Target, a DUF4180 domain-containing protein from Paracoccaceae: MKSTVYLVVEPIQIIASDLAMNVQEYDPSAKVLIALTLKEGSEILESHAAVRLAFVHADPSAFAGSILARALSNRGAQVIFTGDAAERKDSGIFVLQRPFSAQTTAAALQRAEMSERA

Starting binder, a 75-residue minibinder: SAEAAAKQIAENIKSYSLEDLNVLVVVLITQKKRAIKKINELENAKDGDQKELEETKESLKFFIISLKIVLKELS

In silico complex, binder last:
């Protein structure tokens, strides 16, 4: 059985692990990769050809210029920001506010999946 | 160990913003509740995995110690 791969970029390990657990409640077969920085995220993706979606705790402008943003775009991965970002649904910017819950994480994933099918 | 992992939290605590500390409180409370629920499930199961039970008890200890450290910094 093939696992869907997710990436969590979150500088605080305990917070990243909490989000990863929420993702696995949504998708029990999920493989969740954890990076503490944008740079670490891009390094991790060097050994992973597929990523469905990334949760990113970063300033959107810093993310947009990053190697990680390009790597995710090349994989067709969706991005949900978990940091200090304003949600702009009309421009495809999704946000999941900290602190996370199983319910809010599932809702964010469902919104991202629905927008992809449009 | 729980104590060793929580010591790393204490060493890094000054680098966390007020927002980070507030988020950590919520996360640690949530993880503590999950661990308690899991322990109850494993202790009530006929064939409860004893290795998993001991690992979950150690995680609970880590969450409790870490929560005390974060709350002290916020006080």
């Amino acid at each position: 059985m093939k696992s869907t791969v997710y990436l969590v970029v979150e500088p605080i390990q305990i917070i990243a692990s909490d989000l990863a657990m929420n993702v696995q409640e949504y998708d029990p077969s999920a493989k969740v990769l954890i990076a503490l920085t944008l740079k670490e995220g891009s390094e991790i993706l060097e050994s992973h050809a597929a990523v469905r979606l990334a949760f990113v705790h970063a300033d959107p402008s810093a993310f947009a210029g990053s190697i990680l943003a390009r790597a995710l775009s090349n994989r067709g991965a969706q991005v949900i920001f978990t940091g200090d970002a304003a949600e702009r649904k009309d421009s495809g910017i999704f946000v999941l506010q900290r602190p996370f819950s199983a319910q809010t994480t599932a809702a964010a994933l469902q919104r991202a999946e629905m927008s992809e099918r449009a | 160990s729980a104590e060793a992992a929580a010591k790393q939290i204490a060493e890094n605590i000054k680098s966390y913003s007020l927002e980070d500390l507030n988020v950590l409180v919520v996360v640690l409370i949530t993880q503590k509740k999950r661990a308690i629920k899991k322990i109850n499930e494993l202790e009530n199961a006929k064939d409860g995995d004893q290795k998993e039970l001991e690992e979950t008890k150690e995680s609970l200890k880590f969450f409790i110690i870490s929560l005390k450290i974060v709350l002290k910094e916020l006080s």

The site combines a hydrophobic patch, formed by the target's I12, I14, I15 and P99, with the charged target residues D18 and R98. The binder covers it mainly with helix 2, where V23, L24, V26, V27 and L28 pack against the patch and D20, Q31 and R34 make polar contacts. All structures and outcomes here are computational predictions, and no binding has been measured. Substitutions always refer to the binder, and each candidate is compared with the parent sequence, the best design up to that point.

## Candidate 1

E19H+V23I+Q31D alters helix 2, where E19 grazes target R98, V23 packs against target I15, R98 and P99, and Q31 hydrogen-bonds to target D18. The predicted effect is strongly negative, and no reliable pose emerges. Placing an aspartate beside the target's D18 may cause repulsion.

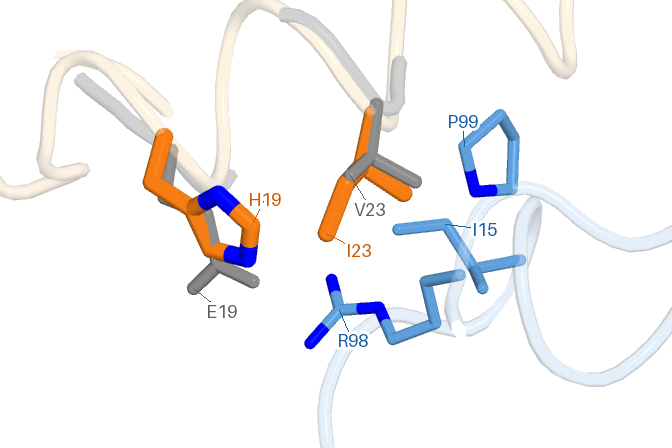
V23I and E19H, laid onto the parent's pose near target I15, R98 and P99, with old side chains gray, new ones orange and target residues blue. The close-ups each come from a single predicted structure, whose polar contacts are dashed; some don't hold up in repeat predictions, and the text doesn't count them.

## Candidate 2

V23Q+V27H replaces two central valines, with V27 resting on target I14, I15 and D18. This candidate is expected to be a much weaker binder and has no dependable pose. Larger, polar side chains probably fit poorly against the patch.

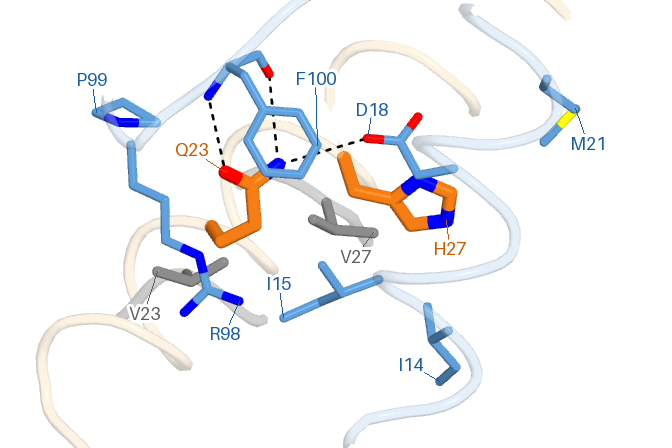
V23Q and V27H with target I14, I15, D18, M21, R98, P99 and F100.

## Candidate 3

E19M+Q31N removes the acid near target R98 and shortens the amide bonded to target D18. The predicted effect is sharply negative. Without a trustworthy pose the cause is uncertain, though asparagine may lack the reach of glutamine.

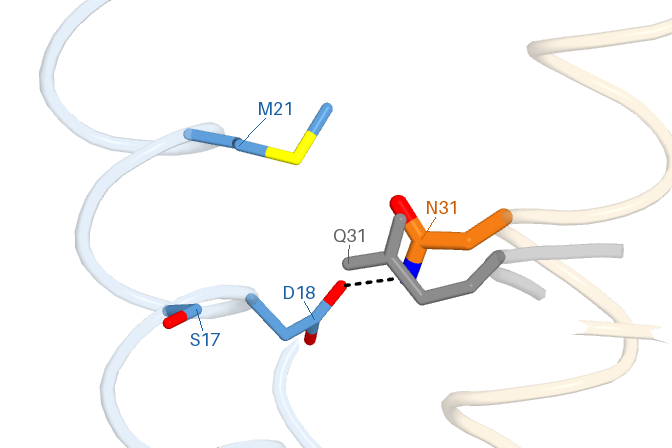
Q31N with target S17, D18 and M21.

## Candidate 4

L24Y+L28F puts aromatic rings in place of L24, which packs on target I12, I14 and I15, and L28, which meets target I14. A far weaker binder is expected, with no settled pose. The rings remain hydrophobic but may be too bulky for this surface.

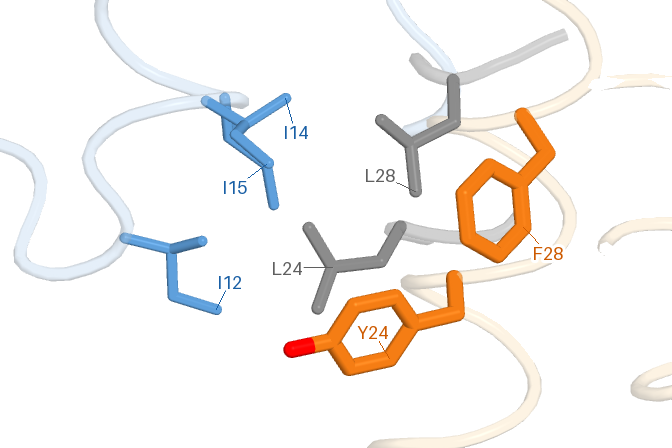
L24Y and L28F with target I12, I14 and I15.

## Candidate 5

V27R+Q31W enlarges two residues that contact target D18. The predicted effect is heavily negative, and the binder cannot be placed reliably. Arginine could in principle pair with D18, but it would probably crowd the target isoleucines that V27 covers.

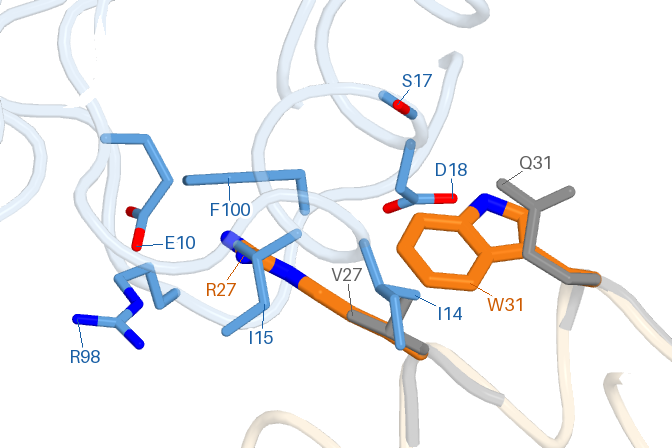
V27R and Q31W, laid onto the parent's pose, with target E10, I14, I15, S17, D18, R98 and F100.

## Candidate 6

E19R+V23L+L28R changes two neighbors of target R98 and the leucine on target I14. The candidate is expected to bind much more weakly, and its pose is unresolved. R19 may repel the target's arginine, while R28 brings charge to a nonpolar contact.

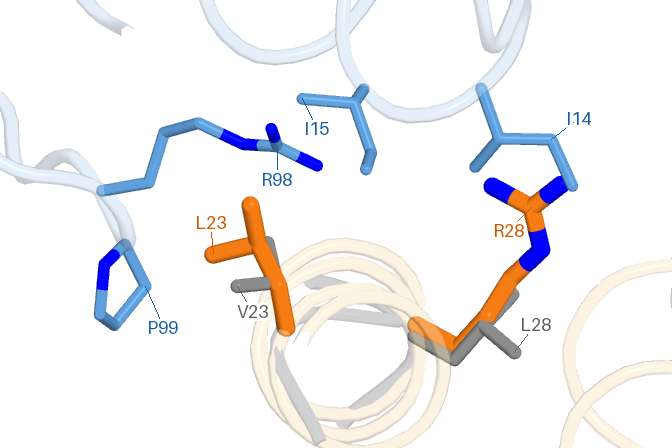
V23L and L28R, laid onto the parent's pose, with target I14, I15, R98 and P99.

## Candidate 7

L24H+V27E replaces two residues that both cover target I14 and I15. Here the predicted effect is strongly negative, with no credible pose. Burying polar groups against isoleucines is probably costly, and E27 would also lie near the target's acidic D18.

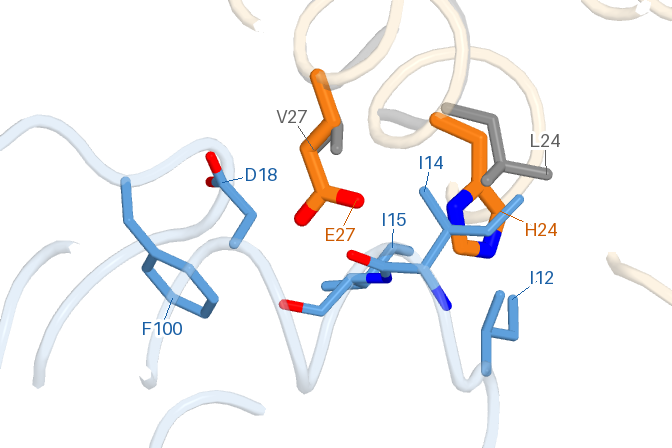
L24H and V27E with target I12, I14, I15, D18 and F100.

## Candidate 8

E3K+V23T combines a change at a helix 1 residue lacking steady target contact with one at the valine on target I15, R98 and P99. The predicted effect is positive, and this becomes the parent sequence.

T23 keeps the valine's partners, and K3 makes no steady contact. Binder F63 now meets target I14, while I9 loses its packing there. Threonine has nearly the shape of valine, and its hydroxyl may suit the partly polar surroundings of R98, although either substitution could account for the gain.

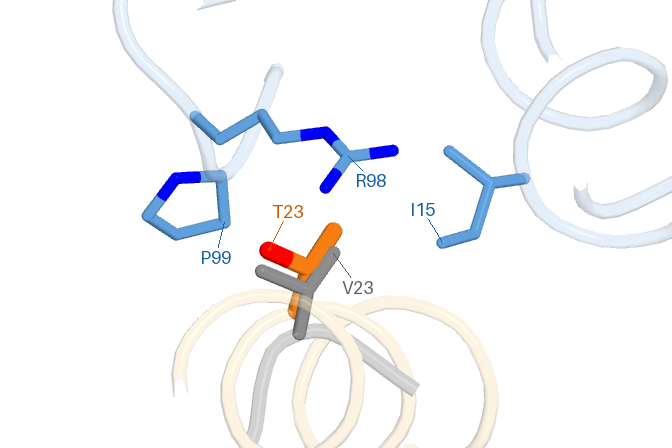
V23T with target I15, R98 and P99.

## Candidate 9

T30N+Q50K+L71K alters T30, which brushes target D18, and two helix 3 residues without steady target contacts. The result is expected to be a stronger binder, and all three substitutions carry forward.

N30 lightly touches target D18 and F100, while neither lysine engages the target. The larger changes lie elsewhere. On helix 1, A5 packs on target I14 and Q8 hydrogen-bonds to the backbone of target P11 and Q13. Binder L28 and F62 lose their packing on I14, and Q31 gives up its bond to D18, now lying against target I14 and M21. A small shift in pose may explain the gain, but no single substitution can be credited.

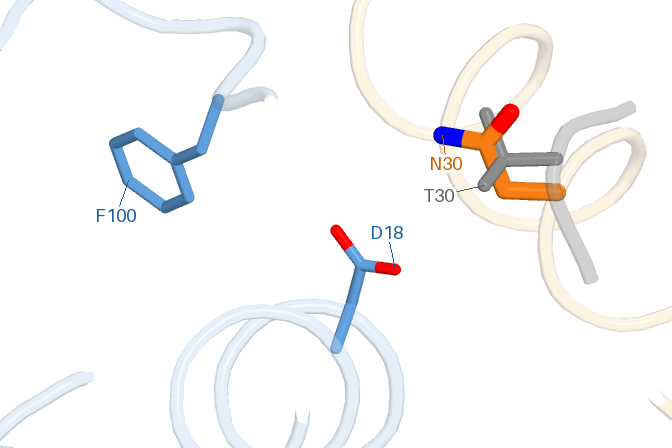
T30N with target D18 and F100.

## Candidate 10

V27N+L28F changes the valine on target I14, I15 and D18, along with a leucine that now only skims I14. The predicted effect is markedly negative, and no reliable pose is found. Asparagine is fairly small, so position 27 may need nonpolar character as well as compactness.

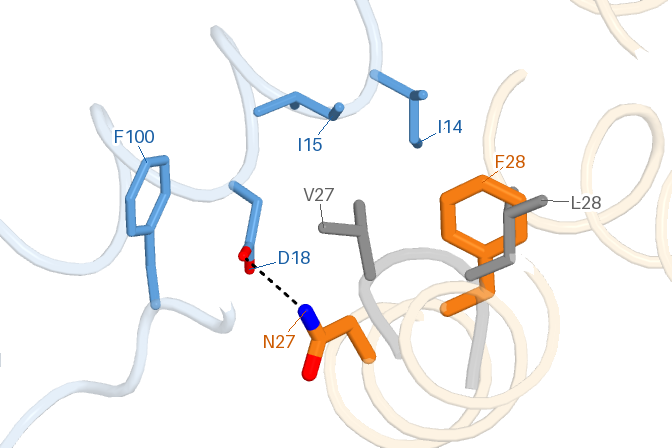
V27N and L28F with target I14, I15, D18 and F100.

## Candidate 11

V27K+N30D+Q31F replaces the central valine, the asparagine near target D18 and F100, and the glutamine on target I14 and M21. A much weaker binder is expected, and its placement is uncertain. Lysine probably suits the patch poorly, and D30 may repel the target's D18.

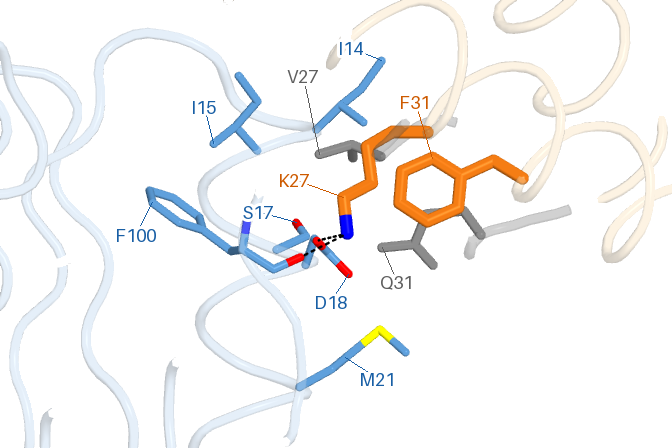
V27K and Q31F with target I14, I15, S17, D18, M21 and F100.

## Candidate 12

E19D+K71L shortens E19, which in this parent forms a salt bridge with target R98, and restores leucine at a position without steady target contact. The predicted effect is positive, making this the new parent sequence.

D19 retains the salt bridge, and L71 stays out of the interface. The shorter acid may hold its charge in place with less loss of flexibility, or leucine may stabilize helix 3. The contacts do not distinguish these possibilities.

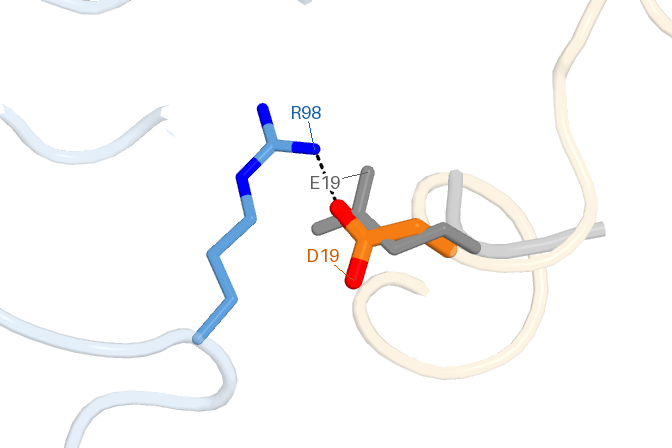
E19D with target R98.

## Candidate 13

A4F+R34S changes an alanine that grazes target Q13 and an arginine with several roles. R34 forms salt bridges with target D18 and E25, packs on M21 and hydrogen-bonds to N22. This candidate is expected to be a far weaker binder.

Neither new residue holds a target contact. Binder A5 and Q8 also disengage, although L24 and F62 regain target I14. Serine has neither the reach nor the charge of arginine, which probably explains much of the loss, but F4 may also disturb helix 1.

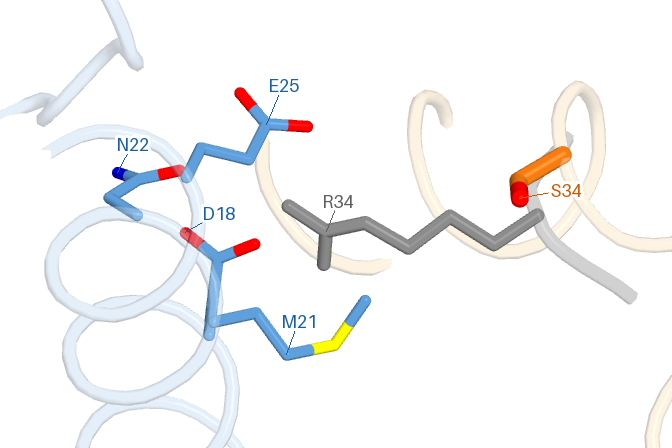
R34S with target D18, M21, N22 and E25.

## Candidate 14

V27F+Q31F introduces rings at two positions that share target I14. The predicted effect is strongly negative.

F27 leaves I14 and lies against target I15, D18, P99 and F100, while F31 meets target I14 and D18. Binder Q8 gains packing on target Q13, but T23 loses target P99 and R34 loses target M21. The rings appear to make their contacts by displacing well-seated neighbors.

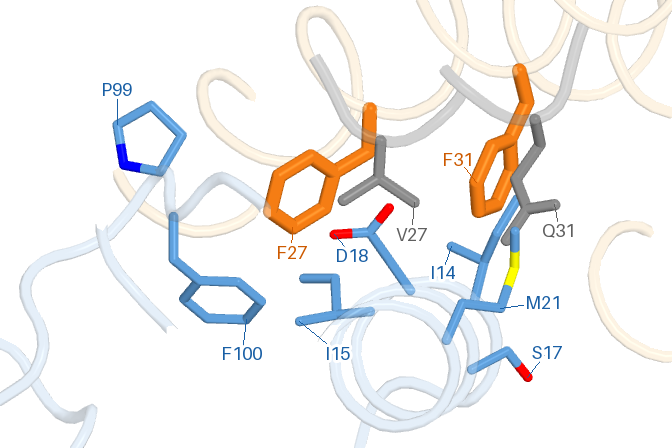
V27F and Q31F with target I14, I15, S17, D18, M21, P99 and F100.

## Candidate 15

I9M+D19P+D20E alters I9, which lightly touches target I14, and both aspartates paired with target R98. D20 also packs on target I12. The expected result is a much weaker binder.

M9 remains marginal, P19 makes no steady contact, and E20 only brushes R98. The helix 1 contacts of A5 and Q8 disappear too. Losing the salt bridges is a likely cause, and the behavior of E20 suggests that geometry matters as well as charge.

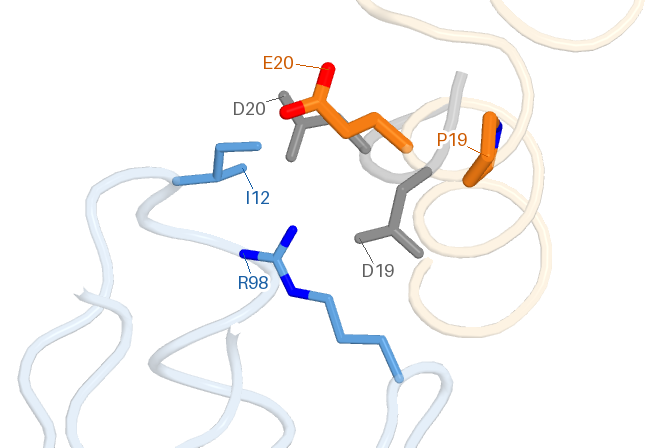
D20E and D19P with target I12 and R98.

## Candidate 16

Q8F+D19Y replaces the glutamine bonded to the backbone of target P11 and Q13, and an aspartate paired with target R98. The predicted effect is decidedly negative, with a large loss.

F8 has no steady contact, and Y19 packs on R98 without a salt bridge. A phenyl ring cannot supply the amide's hydrogen bonds, and tyrosine's packing probably does not replace the charge pair.

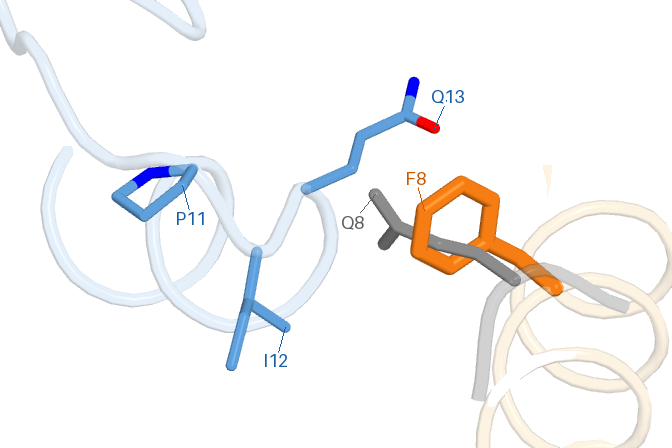
Q8F with target P11, I12 and Q13.

## Candidate 17

Q8R+Q31L changes the glutamine that reaches the target backbone and the one lying on target I14 and M21. This candidate is expected to be a weaker binder, though the drop is more moderate.

L31 preserves the packing, but R8 makes no steady contact, and binder R34 loses its salt bridge to target D18. Arginine can donate hydrogen bonds, so the length and shape of glutamine may be what suit position 8.

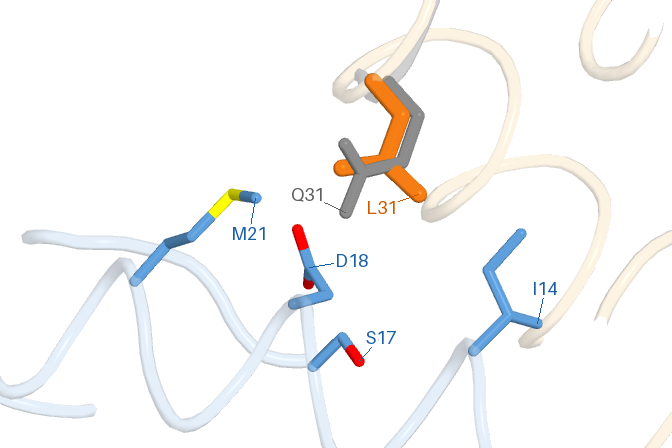
Q31L with target I14, S17, D18 and M21.

## Candidate 18

D19R+V27L+R34H reverses the charge facing target R98, enlarges the central valine, and replaces the arginine spanning target D18, M21, N22 and E25. The predicted effect is severely negative, leaving no reliable pose. Disrupted charge pairing on both sides of the patch is a plausible cause, so the effect of leucine itself is unknown.

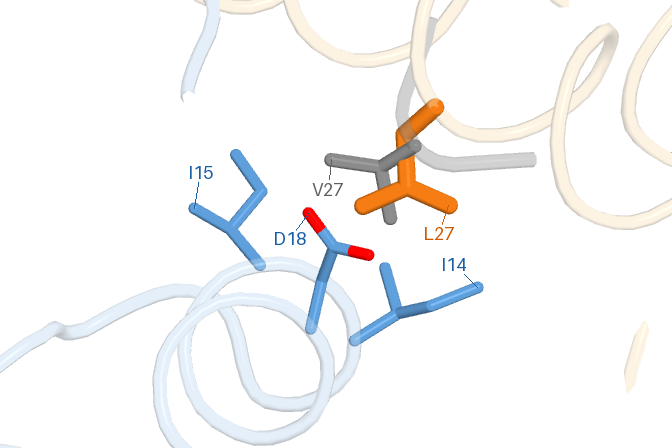
V27L with target I14, I15 and D18.

## The resulting design

The best design overall is candidate 12: SAKAAAKQIAENIKSYSLDDLNTLVVVLINQKKRAIKKINELENAKDGDKKELEETKESLKFFIISLKIVLKELS

It carries E3K+E19D+V23T+T30N+Q50K, with position 71 back to leucine. Its interface is predicted with confidence, and it is expected to be a much stronger binder than the starting sequence.

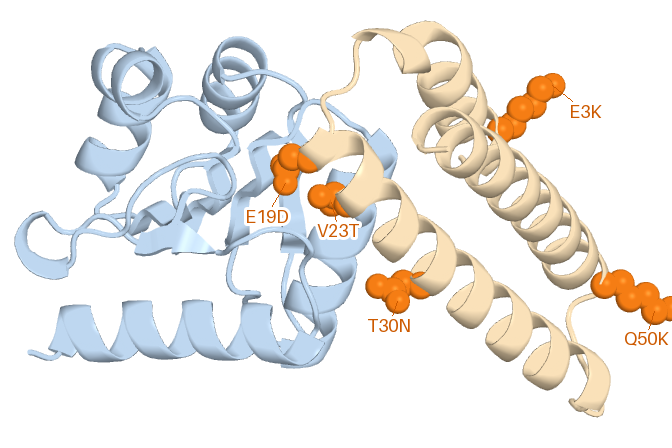
The final complex, with the target pale blue, the binder pale orange and side chains that differ from the start as orange spheres.

## What this target wants

The predictions favor compact side chains over the target's I12, I14, I15 and P99. On binder helix 2, these are threonine at 23, leucine at 24, and valine at 26 and 27. Binder A5, Y16, Q31 and F63 complete the packing around them.

At the edges, the predictions favor polar residues of the right charge and reach: aspartates at binder positions 19 and 20 for target R98, arginine at 34 for target D18 and E25, and glutamine at 8 for the backbone of target P11 and Q13.

They disfavor added bulk at binder positions 23, 24 and 27, polar or charged groups at 24 and 27, aromatic rings at 28 and 31, and loss of the flanking salt bridges or backbone hydrogen bonds. Because every candidate combines substitutions, these preferences are inferred from recurring patterns, and no single residue's effect is isolated.